Side-chain edits in a nanobody modelled against a ricin B lectin domain

The target is a ricin B lectin domain-containing protein from the fungal suborder Marasmiineae, and its sequence here may cover just one domain. The site combines strands rich in aromatic residues with neighbouring, largely polar loops. The binder is a 120-residue nanobody. All structures and binding outcomes below are computed, and none is measured.

Target sequence: MLDVLLPLLHIRREVPSHPYINRTPFKAAVRFSFENLLSTSFTNLFAMAPTEIVQSGQTYRIINASSGTLLDLSQDDNRSIIGWPRNDGANQRWTVTWAGDGWTFKSVSSGMYLGIADNAVNGVPLIAKQDPTIWHIWHDQMNNENYRVYIPNTVQNWDLYDYGSKRPGDPVTLWTAWNGVHQTWKFEPV

Starting nanobody: QVQLQESGGGLVQAGGSLRLSCAASGSISSFNVMGWYRQAPGKQRELVAAILSDGGTIYANSVKGRFTISRDNAANTVYLQMNSLKPEDTAVYYCNVYRKGDGYRDDDYWGQGTQVTVSS

Numbering runs sequentially along each chain and follows no antibody scheme. Residues belong to the binder unless assigned to the target. Each variant is built from and compared with the parent sequence, the best design so far.

1. Y98→G removes a CDR3 tyrosine that hydrogen-bonds to target W175 and packs against target T176. The variant is predicted to be a far worse binder than the parent sequence. No reliable pose emerges, suggesting that this side chain anchors the complex.

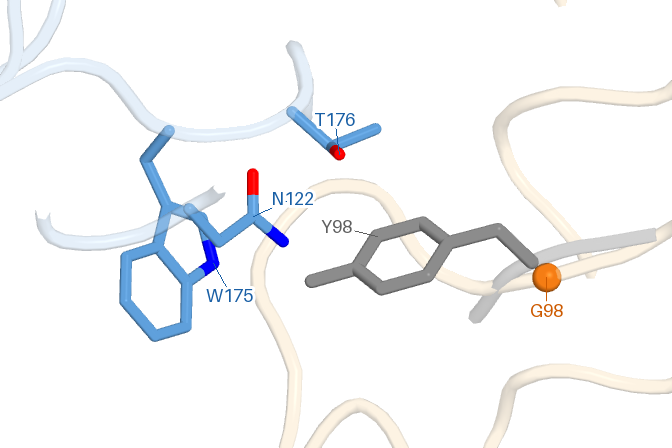
Y98→G overlaid on the parent pose near target W175 and T176, with the old side chain gray, the new residue orange and target residues blue. Throughout, dashed lines are the polar contacts of just the one model drawn; the text counts only contacts that most of the models share.

2. G56→F, Y98→K and G103→S alter a CDR2 glycine without steady contact, the same tyrosine, and a CDR3 glycine grazing target Y163. This binder should bind far less avidly than the parent sequence. In a shifted pose, F56 meets target W138, Q141 and Y150, while K98 lies against target V155. The new contacts probably cannot replace those of the tyrosine, although no edit is isolated.

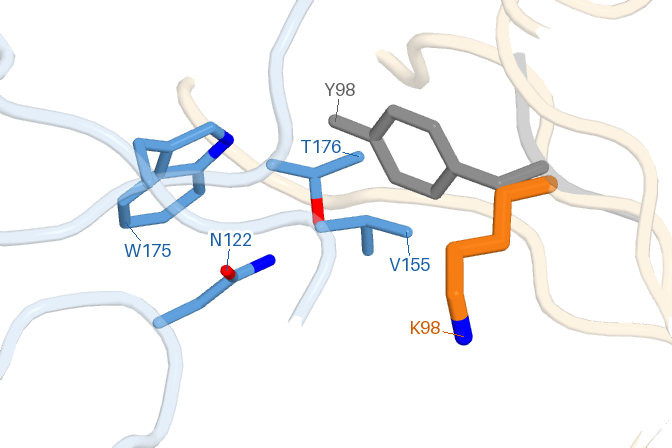
Y98→K near target V155, W175 and T176.

3. I58→V shortens a CDR2 side chain resting on target W138, Y150 and V155. The variant is modelled as the weaker binder. The pose moves, and valine reaches target W138 and N153 instead. One carbon fewer apparently covers the hydrophobic patch less well in this setting.

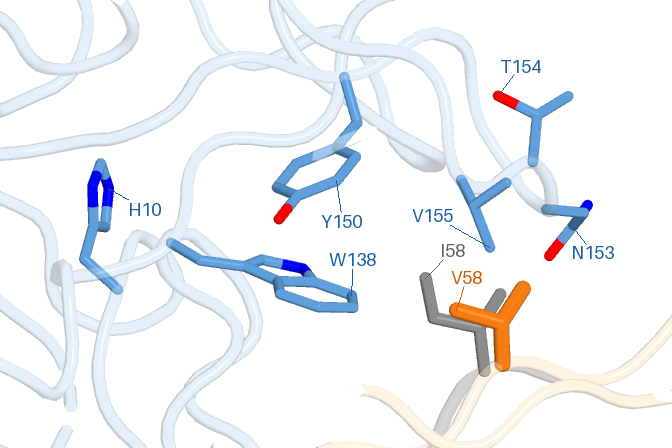
I58→V among target W138, Y150, N153 and V155.

4. S53→D changes a CDR2 serine lacking steady contact, Y98→R replaces the partner of target W175 and T176, and G103→N enlarges the glycine near target Y163. The prediction is a far worse binder, with no dependable pose. Losing the tyrosine could suffice, but the other edits may contribute.

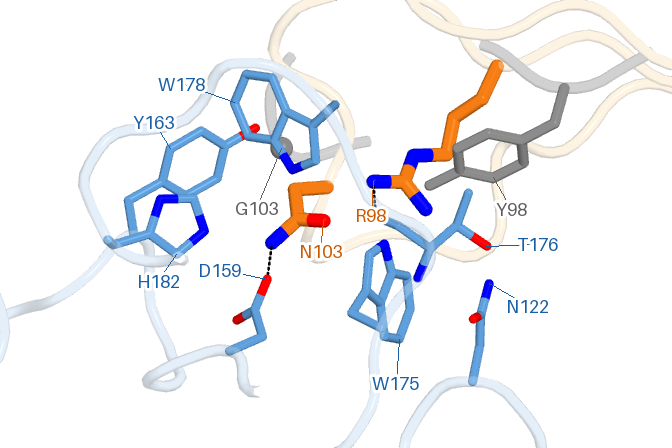
Y98→R and G103→N near target Y163, W175 and T176.

5. V33→A trims a CDR1 contact with target V155, D54→N neutralises a CDR2 contact with target Q141, and T57→A shortens a residue brushing target W138. This binder is expected to bind much less avidly. The pose shifts and L52 gains target V155, but all three new residues make only glancing contact. Reduced packing is a plausible cause.

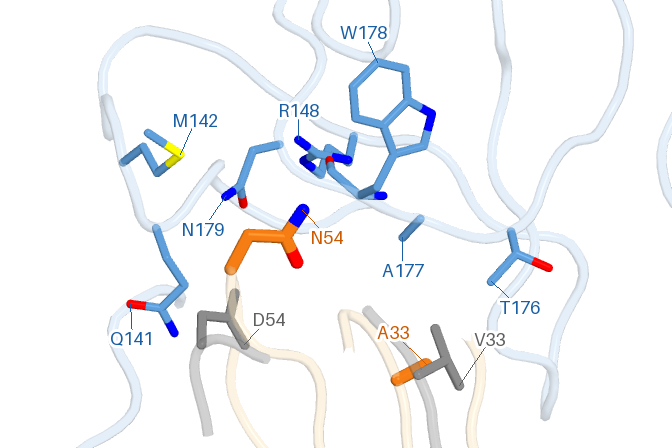
D54→N and V33→A near target Q141, M142, T176 and W178.

6. T57→L, Y98→D and D106→E change residues that respectively skim target W138, hydrogen-bond to target W175 and skim that same tryptophan. The variant is computed to be much the weaker binder and has no settled pose. A short, charged aspartate probably substitutes poorly for the tyrosine ring, though the edits cannot be separated.

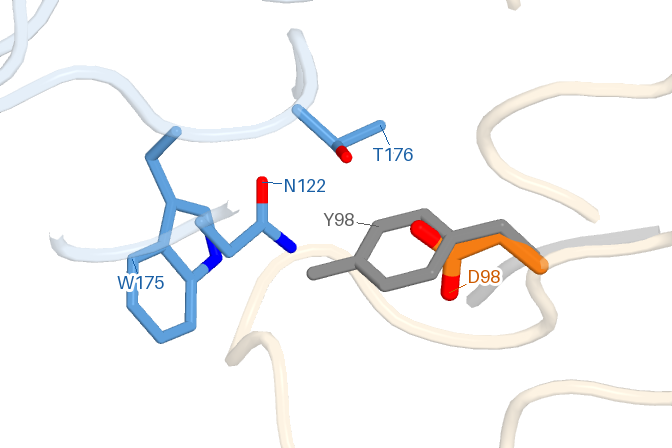
Y98→D overlaid on the parent pose near target W175 and T176.

7. L52→P replaces a CDR2 leucine just reaching target Y150, alongside S53→T and G103→D at positions with little or no contact. The variant is a far worse binder in the model, which cannot place it confidently. The old contacts do not explain this, but proline may distort the CDR2 backbone.

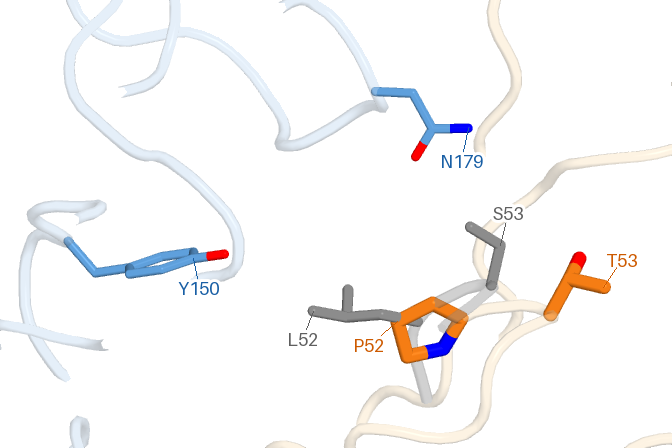
L52→P and S53→T overlaid on the parent pose near target Y150 and N179.

8. N32→P replaces a CDR1 asparagine lying against target W178. The binder should bind far less avidly than the parent sequence. No credible pose remains. Proline restricts the backbone and lacks the polar amide, and either change might unsettle the loop beside the tryptophan.

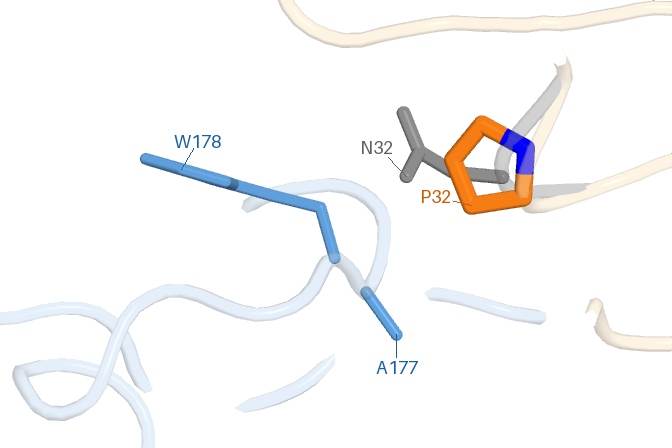
N32→P overlaid on the parent pose near target A177 and W178.

9. Y98→W enlarges the ring beside target W175 and T176. It comes with K100→Q, removing a lysine that hydrogen-bonds to target Y163 and packs on Y163 and W178, and G101→E, also near target Y163. Predicted binding is much weaker. In the altered pose, W98 keeps target T176 but lacks the hydrogen bond, Q100 makes only faint contact, and V33 leaves target V155. Aromatic character at 98 seems insufficient alongside these other edits.

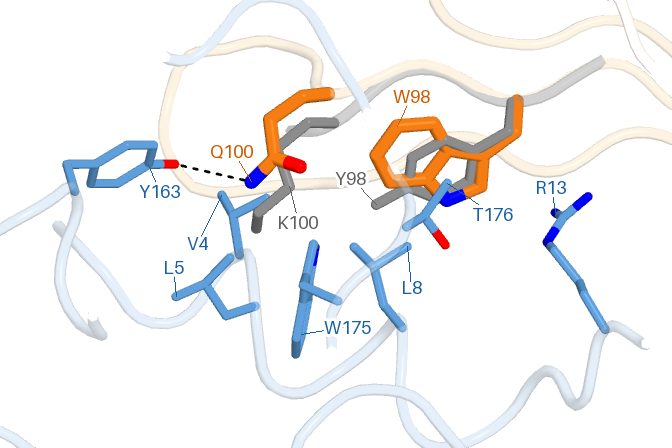
Y98→W and K100→Q near target Y163, W175 and T176, with the old binder overlaid on the new pose.

10. D54→V, T57→L and I58→V alter the CDR2 contacts with target Q141, with W138 (marginal), and with W138, Y150 and V155, respectively. The variant is predicted to be a better binder and becomes the parent sequence. The pose shifts, and V54 forms a backbone-to-backbone hydrogen bond with target Q141 while packing against target M142, R148 and N179. L57 has no steady partner, V58 meets target N153 and T154, L52 gains target V155, and N61 and K64 gain hydrogen bonds to target N153. Since I58→V alone is unfavourable, the gain probably depends on its companions, with V54 the likelier but unproven source.

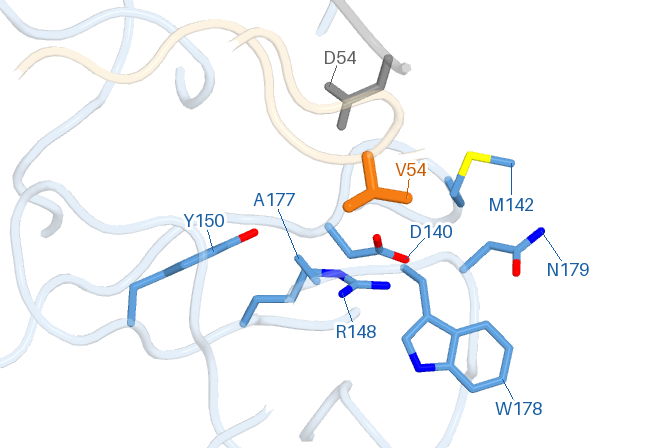
D54→V near target M142, R148 and N179, with the old binder overlaid on the new pose.

11. N32→L puts a hydrophobic residue in place of the asparagine against target W178. This binder should bind far less avidly than the parent sequence, and its pose is unresolved. With both leucine and proline disfavoured, the position appears to need the shape or polarity of asparagine.

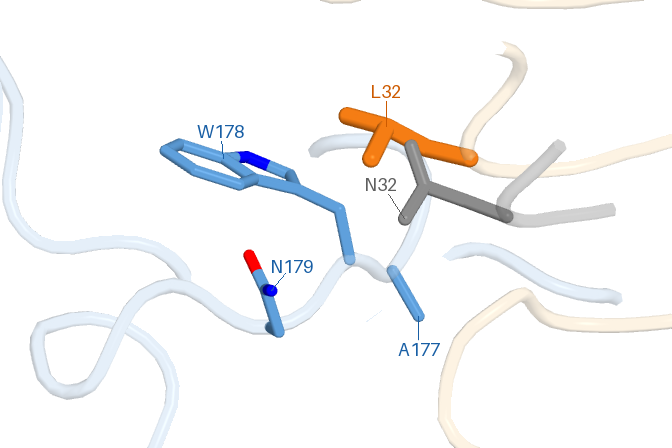
N32→L near target A177, W178 and N179.

12. Y59→L replaces a CDR2 tyrosine that scarcely reaches target N153. In the model the variant is neither clearly stronger nor weaker, and the parent sequence stays. Leucine is equally peripheral. V58 loses target T154, and N61 and K64 lose hydrogen bonds to target N153, so these contacts seem dispensable.

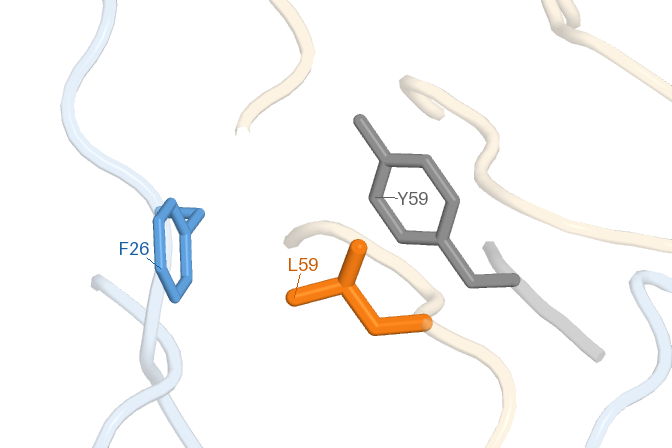
Y59→L with target F26.

13. G55→L and D106→G change residues grazing target Q141 and W175, respectively, while L57→F enlarges one without steady contact. The variant is computed to be a far worse binder. The pose moves, L55 and F57 touch the target only lightly, and V58 loses target N153 and T154, while Y104 gains target D159, Y161 and Y163. Added bulk may displace CDR2, but no single edit can be blamed.

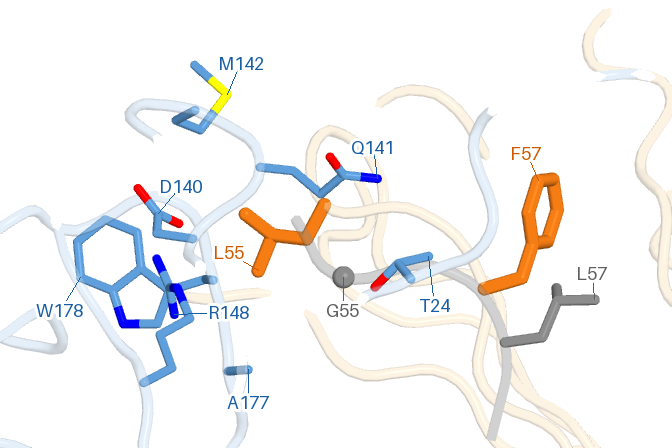
G55→L and L57→F near target T24, Q141 and R148.

14. L52→Y replaces the leucine now packed against target V155. The binder is expected to bind much less avidly, and no reliable pose is found. The larger ring probably does not fit a space suited to leucine.

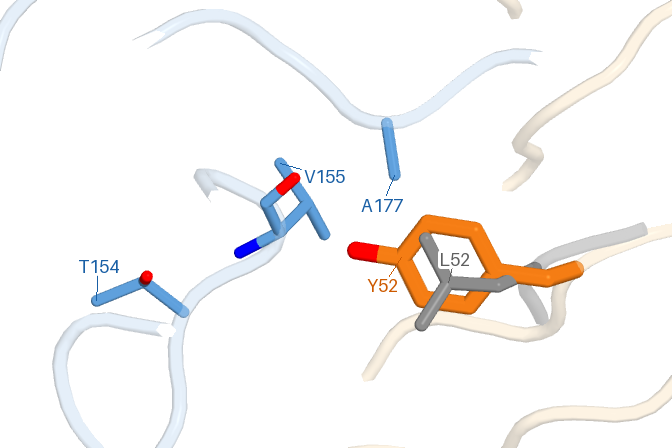
L52→Y overlaid on the parent pose near target T154, V155 and A177.

15. V54→Y enlarges the residue that bonds through its backbone to target Q141 and packs against target M142, R148 and N179. The variant is predicted to be much the weaker binder. Tyrosine keeps the backbone bond and adds a hydrogen bond to target N179, but stops packing against target R148. Compact valine may fit better, though the contacts hardly explain so large a drop.

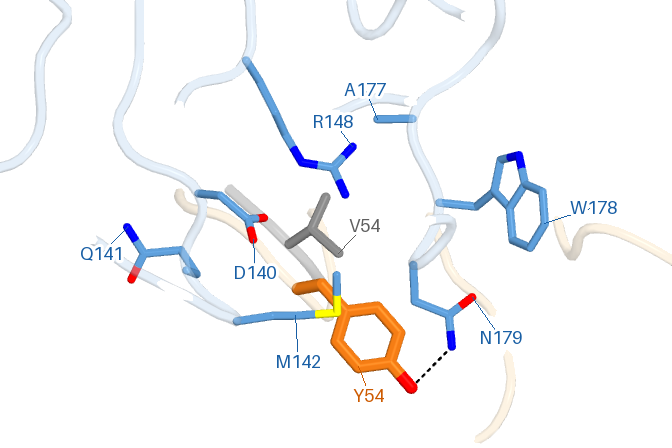
V54→Y among target Q141, M142, R148 and N179.

16. G55→S adds a small polar side chain where glycine grazes target Q141. The variant is modelled as a better binder and becomes the parent sequence. S55 packs against target W138 and Y150 and hydrogen-bonds to Y150, while its backbone bonds to target T24. V58 loses its packing, and N61 now bonds to target N153 through the backbone. Serine is probably small enough to fit while supplying a useful hydroxyl.

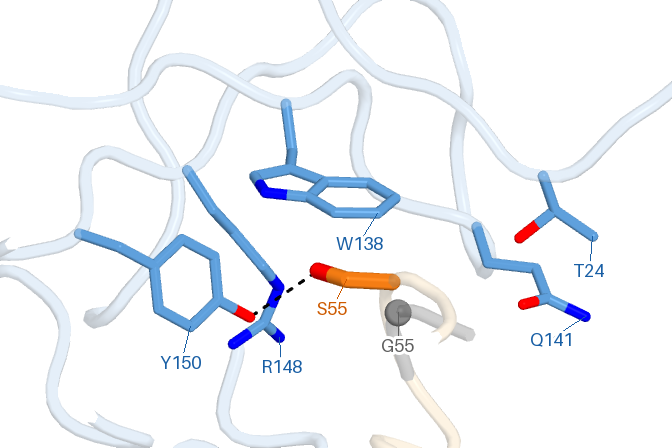
G55→S among target T24, W138 and Y150.

17. L57→V shortens a residue that now brushes target W138. This binder should bind about as avidly as the parent sequence, which is retained. Valine makes the same marginal contact, consistent with a position at the interface edge.

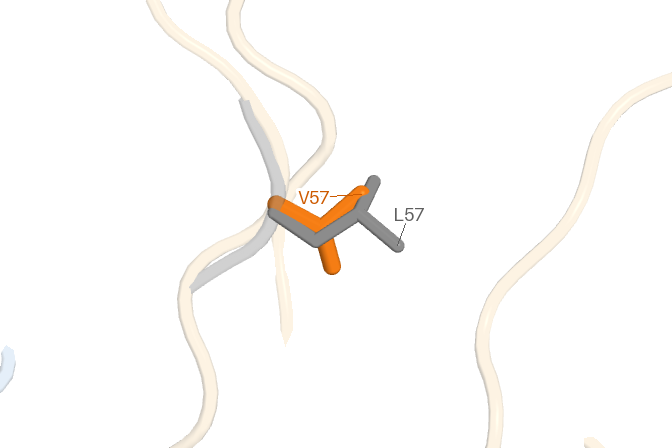
L57→V, with no target residue near enough to draw.

The best design overall is variant 16, carrying D54→V, G55→S, T57→L and I58→V. It has a confidently modelled interface and is predicted to bind far better than the starting nanobody.

Final sequence: QVQLQESGGGLVQAGGSLRLSCAASGSISSFNVMGWYRQAPGKQRELVAAILSVSGLVYANSVKGRFTISRDNAANTVYLQMNSLKPEDTAVYYCNVYRKGDGYRDDDYWGQGTQVTVSS

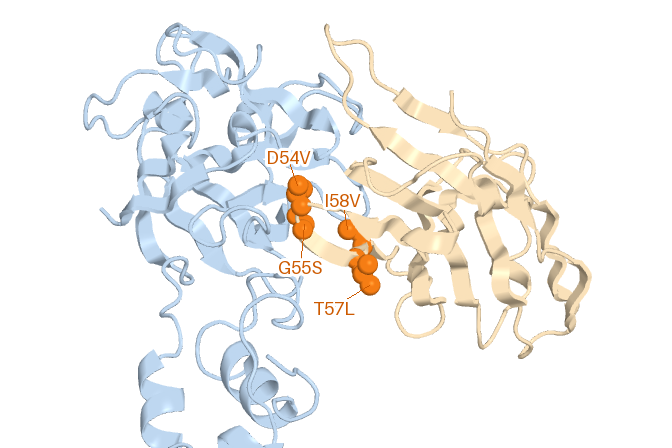
The final complex, with the target pale blue, the binder pale orange and side chains differing from the start as orange spheres.

Against this target, the predictions favour tyrosine at binder position 98, engaging target W175 and T176, and asparagine at 32, against target W178. In CDR2 they favour leucine at 52 on target Y150 and V155, compact valine at 54 beside target Q141, M142 and R148, and small, polar serine at 55 against target T24, W138 and Y150. V33 and framework L47 also cover target V155, N61 bonds to target N153, and K100 lies against target Y163 and W178, although none is tested alone. Positions 57 and 59 tolerate the modest hydrophobic swaps tried singly, while the effect of valine at 58 appears to depend on its neighbours. The predictions disfavour replacing Y98, placing proline or leucine at 32, and putting a bulky tyrosine at 52 or 54.